A binder for the archaeal Probable N-acetyltransferase 14 faces a chemically mixed site. Aliphatic side chains and tyrosine rings offer surface to bury, but they lie among charged groups and exposed backbone, which need polar partners when water is pushed aside.

The target sequence is: MKINQIIFRPFRPEDVEDVLKIASSRFKEKYSSSLILQIYKYFPEGFLVAELEGEIVGYITAVPHYPTSLRVLMVAVKREHEGRGIGSQLMGRIETLAYMKGYSSVKLEVRQDNIRAIGFYRSRGYRTVGMIEHYYSDGSDAFIMEKPLNF

The starting design, a 93-residue minibinder, is: MLTKKEKMWIVIKEAVKIVKEYAKENKPNYVNRALAEHLADGLIHDYYEGEVKSREEFAKKMAALGDGNPDWKELFKLLAKKLEKLIEELKDA

Structure prediction before any mutation:
Amino acid sequence: MKINQIIFRPFRPEDVEDVLKIASSRFKEKYSSSLILQIYKYFPEGFLVAELEGEIVGYITAVPHYPTSLRVLMVAVKREHEGRGIGSQLMGRIETLAYMKGYSSVKLEVRQDNIRAIGFYRSRGYRTVGMIEHYYSDGSDAFIMEKPLNF
Amino acid sequence: MLTKKEKMWIVIKEAVKIVKEYAKENKPNYVNRALAEHLADGLIHDYYEGEVKSREEFAKKMAALGDGNPDWKELFKLLAKKLEKLIEELKDA
Repeated sequence: MKINQIIFRPFRPEDVEDVLKIASSRFKEKYSSSLILQIYKYFPEGFLVAELEGEIVGYITAVPHYPTSLRVLMVAVKREHEGRGIGSQLMGRIETLAYMKGYSSVKLEVRQDNIRAIGFYRSRGYRTVGMIEHYYSDGSDAFIMEKPLNF
Repeated sequence: MLTKKEKMWIVIKEAVKIVKEYAKENKPNYVNRALAEHLADGLIHDYYEGEVKSREEFAKKMAALGDGNPDWKELFKLLAKKLEKLIEELKDA
């Protein structure tokens, strides 16, 4: 049996239910198929999936954040596939897209109490640059984190 | 005297503030909030770059961004009203 290869590719509308399953299992927020498809509608090149043997095992979404940033909205990996570098690969591909498109940075928001995610982003060169009060639907605050892409 | 770029940034900051205040009361999914900010900022940019030719066209397009999402209907009406007024106030700044 070959060593499993994870394929990173653009999202397709037929992936929506698999993405929703991952979103519902990983996030406290509620998502709908219409919301997922709206992200795709407004910036399809920022929506990538990770596929393993025909199964969607992770995804990332990003949109432009005016004037010069790409903003990651979601990144998630199925729990049973964590620890395999999938999240890093998804982030790296968005960072490459941002660089190739001439963006100056990648930004994201993360729950203040999500120490694991904050540590992950810091290890990738993101820094906390601000905070948004009551960002999430449950009233929780977010850190704004940013990675410069200037050379 | 304010440059076009400075006027644009003032309007973008106000848009972000309006979305922030709306979110405090309505507690939308954060992706809806982020997409609303993205769409509003893009239209503000298009106005100051001349892609949207009048303040009236800007307000109409801003309000229409809410038509496809029930969670945005009141937000984009509010954005259209307040930002059109701010743009007019900045005309001679």

All structures and binding outcomes here are computed predictions, not measurements.

At the start, the binder's second helix supplies most of the interface. Its Tyr30 and Arg33 lie against target Tyr135, while its Val31, Leu35 and Leu39 follow a target helix bearing Gln38, Ile39 and Tyr42. Binder Glu37 forms a salt bridge with target Arg71, and binder His38 meets target Val63 and Pro64. From the first helix, Met8, Trp9 and Ile12 cover the target loop containing Tyr66 and Pro67. Each candidate is built on the best design so far and compared with it, and mutations always refer to the binder.

For the K24E/R33K/E37R candidate, binding to the target probably deteriorates sharply. No reliable bound arrangement emerges, so only the old contacts can guide us. Binder Lys24 has no lasting partner, Arg33 rests on target Tyr135, and Glu37 pairs with target Arg71. Placing one arginine opposite another is a plausible culprit, although the three effects cannot be separated. The starting design stays.

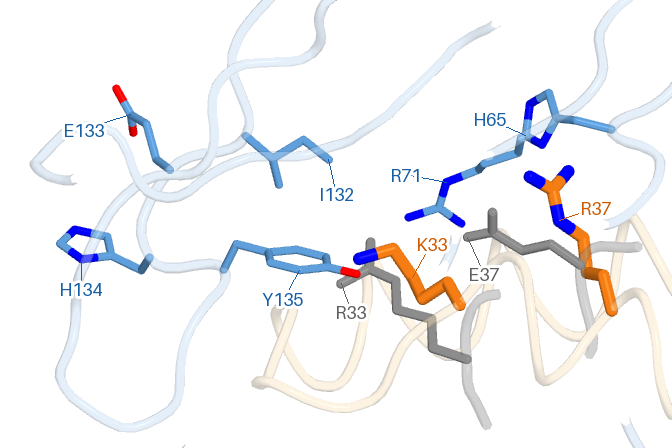
R33K and E37R near target His65, Arg71 and Tyr135, with old side chains in gray, new ones in orange and target residues in blue. Throughout, dashed lines are the polar contacts of just the one model drawn; a bond that most other predictions lack is treated as absent in the text.

The L35K/E37V/H38N mutations severely compromise predicted affinity, and again the binder cannot be placed with confidence. They put a charge where leucine meets target Gln38 and Ile39, remove the acid facing target Arg71, and shrink the side chain beside target Val63 and Pro64. Any of these could contribute, and none is kept.

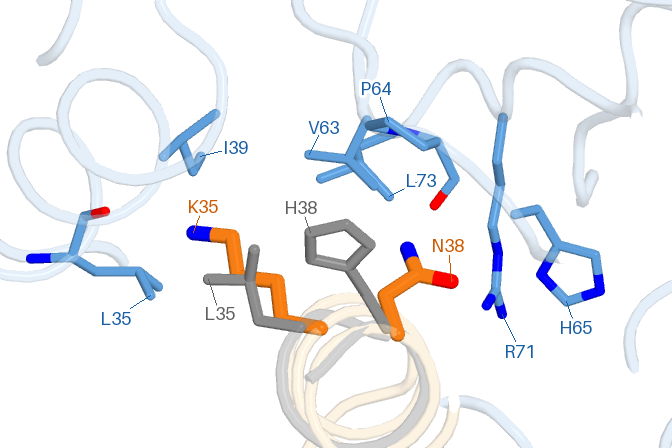
H38N and L35K laid onto the earlier design's pose, near target Ile39, Val63 and Pro64.

H38Y has a large predicted consequence for complex formation: a gain. Histidine hydrogen-bonds to the backbone of target Pro64. Tyrosine still lies against target Val63 and Pro64, but reaches target Tyr42, packing there and bonding to its backbone instead. Binder Asn69 also gains a hydrogen bond to target Gln38. The longer ring seems to span this patch better, and the candidate becomes the best design so far.

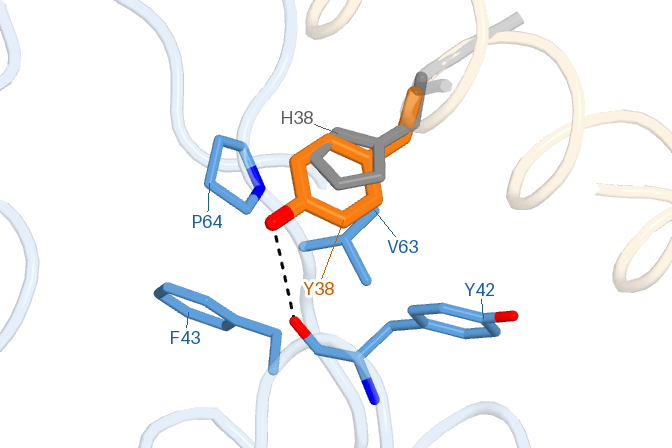
H38Y among target Tyr42, Phe43, Val63 and Pro64.

Bearing Y30H/Y38V/G42N, the binder is predicted to bind more strongly. His30 gives up tyrosine's hydrogen bonds to target Tyr31 and Leu73 and bonds to target Glu29. Val38 loses the backbone bond but sits against target Tyr42, Val63 and His65. Where glycine had no stable contact, Asn42 hydrogen-bonds to target Tyr42 and the backbone of Pro64 and Tyr66, while neighbouring binder Asp41 gains a bond to target His65. This new polar network may outweigh the losses, but no single mutation can claim the credit. All three are carried forward.

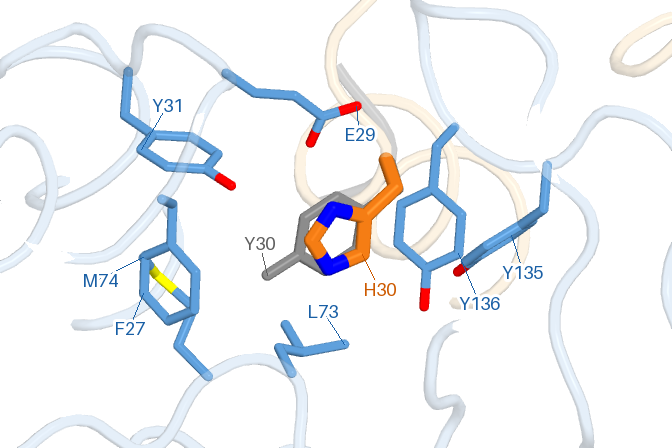
Y30H among target Glu29, Tyr31, Tyr135 and Tyr136.

For the N29Y/N32F candidate, binding probably weakens. In the loop before the second helix, binder Tyr29 keeps asparagine's bond to the backbone of target Lys30 and spreads onto target Leu35, as does binder Phe32. However, binder His30 loses its packing and backbone bond with target Glu29, and binder Trp9 leaves target Tyr66. The added bulk may unsettle existing contacts, and the pair is dropped.

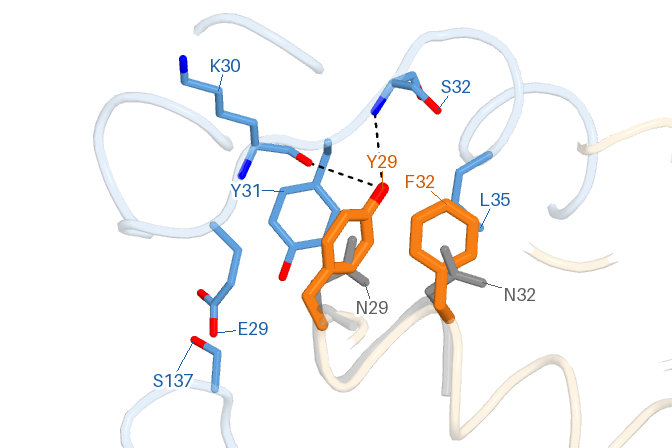
N29Y and N32F beside target Glu29, Lys30, Tyr31 and Leu35.

The D67M mutation leaves predicted affinity about the same. Asp67, in a binder loop, only grazes target Gln38, and methionine finds no lasting partner. A hydrophobic side chain presumably earns little with nothing to bury against, so the best design so far is unchanged.

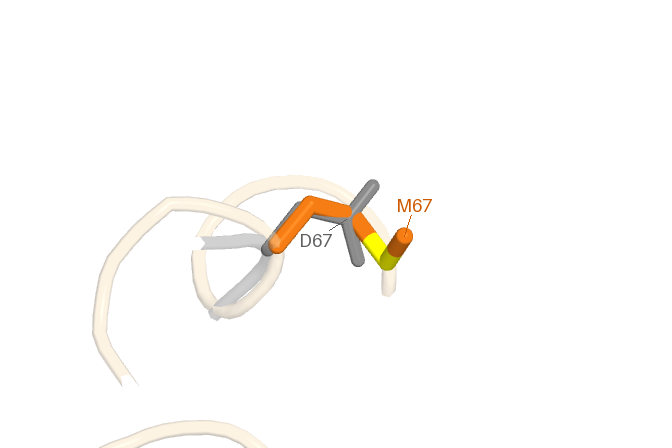
D67M, with no target residue close enough to be drawn.

For complex formation, N29M/A34I means a large predicted loss. Met29 cannot make asparagine's side-chain bond to the backbone of target Lys30. On the second helix, Ala34 only brushes target Arg71, Leu73 and Tyr135, whereas isoleucine presses against them. Meanwhile, binder Glu37 loses its salt bridge, His30 its backbone bond to target Glu29, and binder Leu35 its contact with target Gln38. The branched side chain may wedge the helix out of position. Neither mutation is kept.

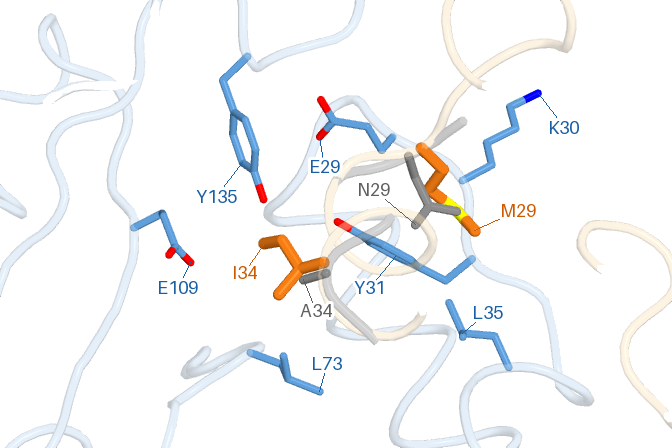
N29M and A34I near target Glu29, Lys30, Leu73 and Tyr135.

With L35N, the binder is expected to bind far less strongly. Binder Leu35 lies against target Gln38 and Ile39. Asparagine hydrogen-bonds to that glutamine and touches the target's own Leu35, but abandons Ile39, and binder Asn69 loses its hold on Gln38. A new hydrogen bond apparently cannot repay the lost nonpolar packing and the disturbed loop contact. Leucine stays.

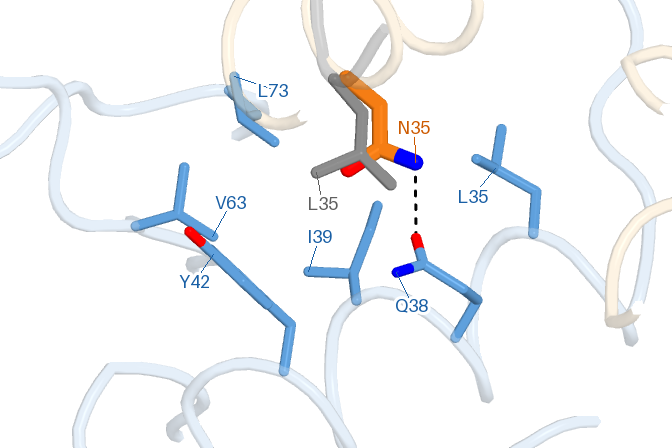
L35N facing target Leu35, Gln38 and Ile39.

For the V31W candidate, binding probably deteriorates. Binder Val31 nestles among target Tyr31, Leu35 and Met74. Tryptophan keeps Met74 but otherwise turns to target Phe27 and Leu73, bonding to the latter's backbone. Binder Asn29 comes away from target Tyr31, and binder Leu35 from target Ile39, suggesting that the large ring fits only at its neighbours' expense. Valine is retained.

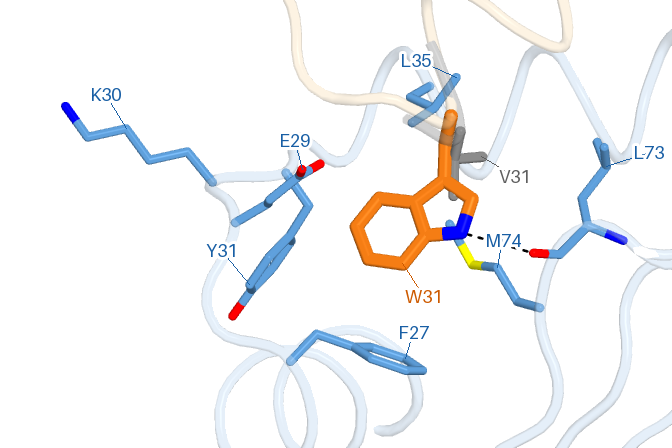
V31W among target Phe27, Tyr31, Leu73 and Met74.

The P28L/L65F mutations boost predicted affinity. Binder loop position 28 stays at the fringe, skimming target Ser137 before and after. In the third helix, Leu65 has no persistent contact, but Phe65 hydrogen-bonds through its backbone to target Gln38, and binder Asp71 gains a bond to target Ser32. Since neither new side chain makes a firm contact, the benefit may come from how the binder settles against the target helix. Both are carried forward.

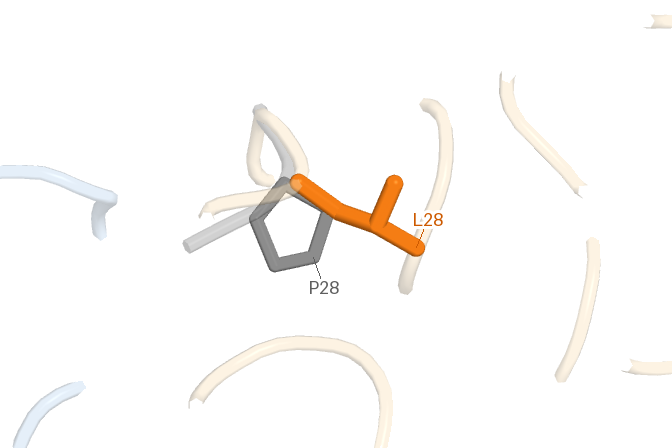
P28L, with no target residue near enough to appear.

The computed consequence of N42L is a large loss of binding. Leucine is similar in size to asparagine and still touches target Tyr42, but cannot hydrogen-bond to it or to the backbone of target Pro64 and Tyr66. Binder Met8 and Ile12 also slip off Tyr66. This single mutation suggests that the exposed target backbone needs a polar partner, and Asn42 stays.

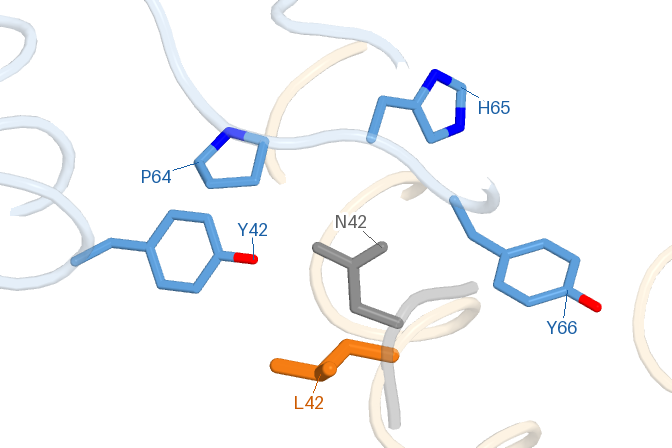
N42L beside target Tyr42, Pro64, His65 and Tyr66.

Bearing E37Q/H45Y, the binder is modelled to bind with much the same strength. Gln37 gives up the salt bridge to target Arg71. Tyr45 extends histidine's packing on target Tyr66 to Pro67, while binder Met8 and Ile12 lose contact with Tyr66. Either gains and losses cancel, or the salt bridge matters less than its appearance suggests. The pair is not adopted.

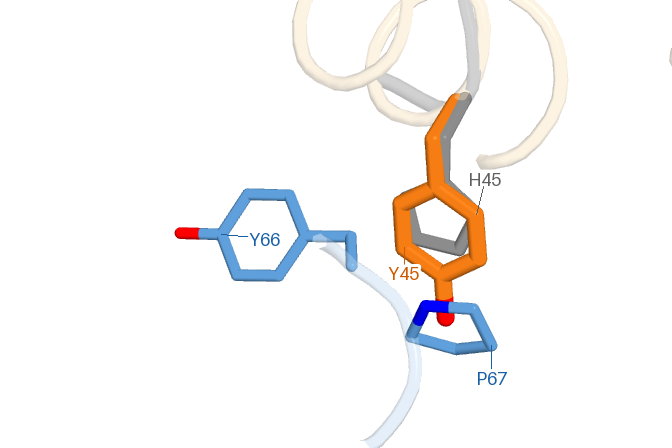
H45Y next to target Tyr66 and Pro67.

For the H45V/D67Q candidate, binding probably persists about unchanged. Valine rests on target Tyr66 as histidine does, and Gln67 remains as marginal to target Gln38 as aspartate. Binder Asp41 loses its packing on target His65 at no evident net cost. Position 45 appears to accept quite different side chains, and the best design so far stands.

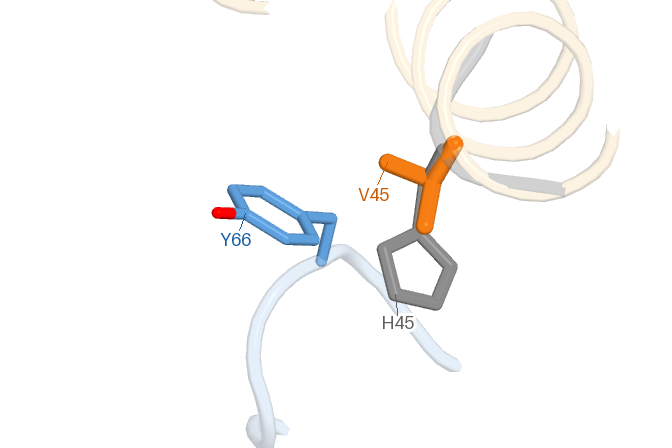
H45V next to target Tyr66.

The V38P mutation compromises predicted affinity. Proline keeps valine's contacts with target Val63 and His65 but loses Tyr42, while binder Leu35 picks up target Val63 and Leu73. Proline also lacks the backbone amide hydrogen that holds a helix together, so it may distort the middle of the main binding helix. It is not kept.

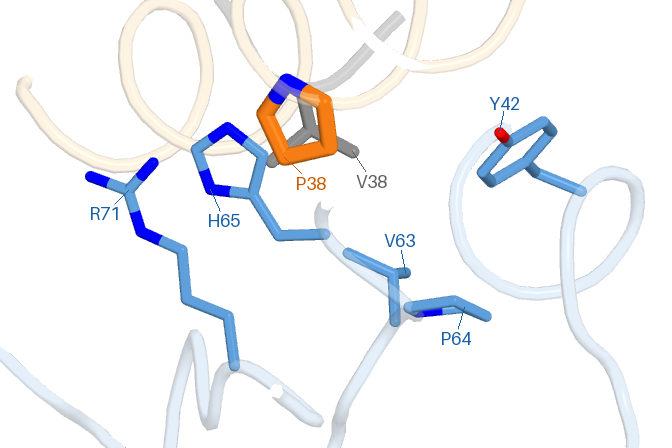
V38P among target Tyr42, Val63 and His65.

For complex formation, W72L brings a predicted gain. In the binder loop after the third helix, Trp72 leans on target Gln38, which leucine hardly reaches. The loop's contacts shift: the Gly68 backbone hydrogen-bonds to target Ser34, Asn69 packs against Ser34 instead of Gln38, and Asp71 releases target Ser32. Removing the bulky ring may let the loop seat itself better. This becomes the best design so far.

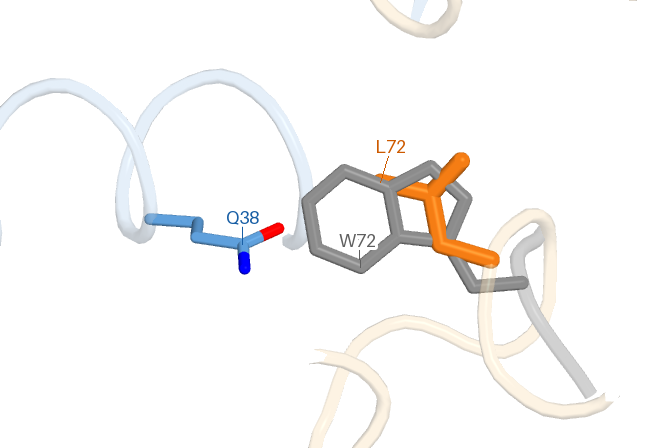
W72L near target Gln38.

Carrying M8V, the binder is expected to bind about as strongly as before. Both methionine and valine reach target Tyr66 from the first helix, so this contact does not seem to need the longer chain. Met8 is retained.

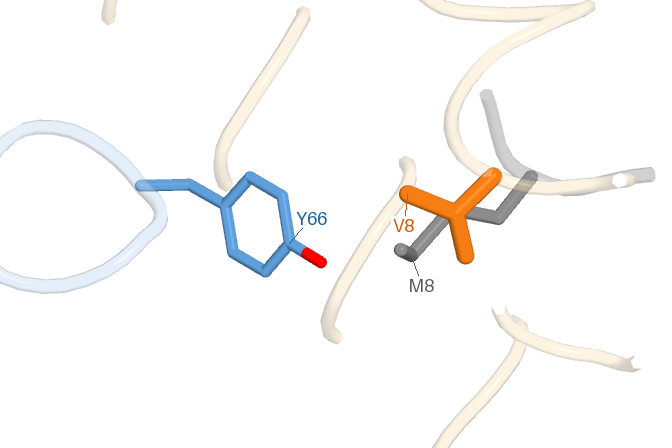
M8V beside target Tyr66.

For the N29D/D41E candidate, binding probably stays about level. Asp29 still lies against target Glu29 and Tyr31, but loses the bond to the Lys30 backbone and brings a negative charge close to that glutamate. Glu41 preserves aspartate's hydrogen bond and packing with target His65. The contacts do not explain why the apparent penalties cost so little. Neither mutation is carried forward.

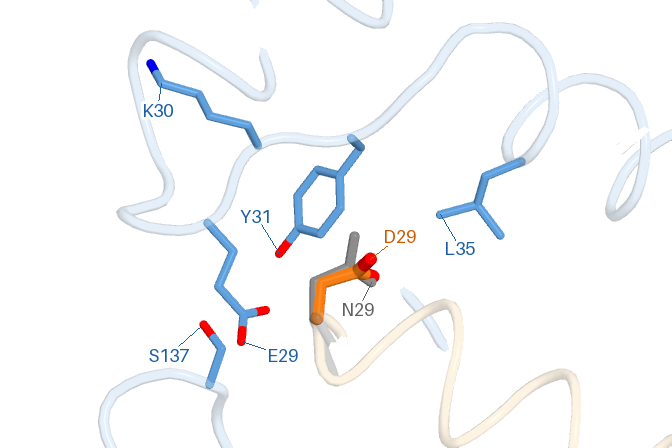
N29D near target Glu29, Lys30 and Tyr31.

The H30V mutation spares predicted affinity without improving it. Valine loses histidine's side-chain hydrogen bond to target Glu29 but keeps the backbone one, along with packing on target Glu29, Tyr135 and Tyr136. Binder Arg33 also loses a bond to the backbone of target His134. Backbone placement and packing seem to matter more here than the imidazole ring. His30 remains.

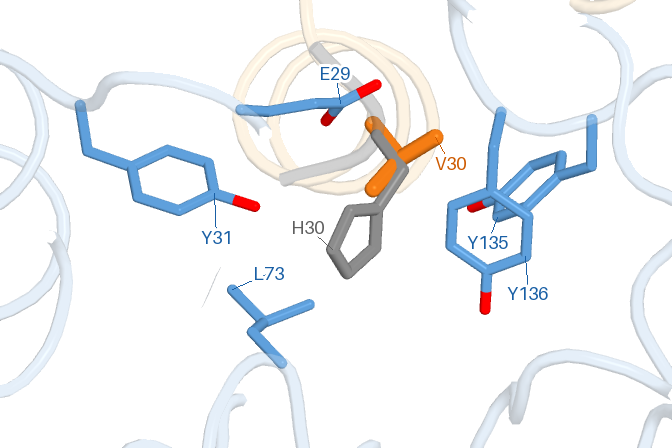
H30V among target Glu29, Tyr135 and Tyr136.

The best design overall is the W72L candidate, which differs from the start by P28L/Y30H/H38V/G42N/L65F/W72L. Its interface is modelled with confidence, and it is predicted to bind far better than the starting design.

Its sequence is: MLTKKEKMWIVIKEAVKIVKEYAKENKLNHVNRALAEVLADNLIHDYYEGEVKSREEFAKKMAAFGDGNPDLKELFKLLAKKLEKLIEELKDA

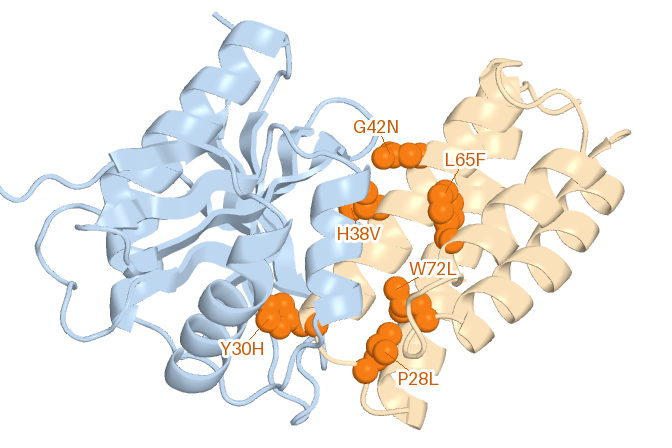
The whole final complex, with the target in pale blue, the binder in pale orange and side chains that differ from the start as orange spheres.

Against this target, the predictions favor an undistorted second helix that matches nonpolar surface with aliphatic side chains and exposed backbone with polar ones. The clearest needs are a hydrophobic residue such as leucine at binder position 35, against target Gln38 and Ile39, and a hydrogen-bonding one such as asparagine at 42, facing target Tyr42 and the Pro64 and Tyr66 backbone. Position 31 prefers compact valine to tryptophan. At 38, tyrosine is strongly favored over histidine, and valine serves alongside His30 and Asn42. Outside that helix, the predictions favor Leu28 and Phe65 as a pair, and leucine over tryptophan at 72, with the nearby loop meeting target Ser34 and Gln38.

Binder positions 8, 30 and 45 tolerate other side chains that preserve their packing, and position 67 appears to contribute little. The predictions disfavor proline at 38, a small polar residue at 35 and a purely hydrophobic one at 42. Less certainly, because the mutations come in groups, they also discourage added bulk at 29, 32 and 34, and a positive charge at 37 opposite target Arg71.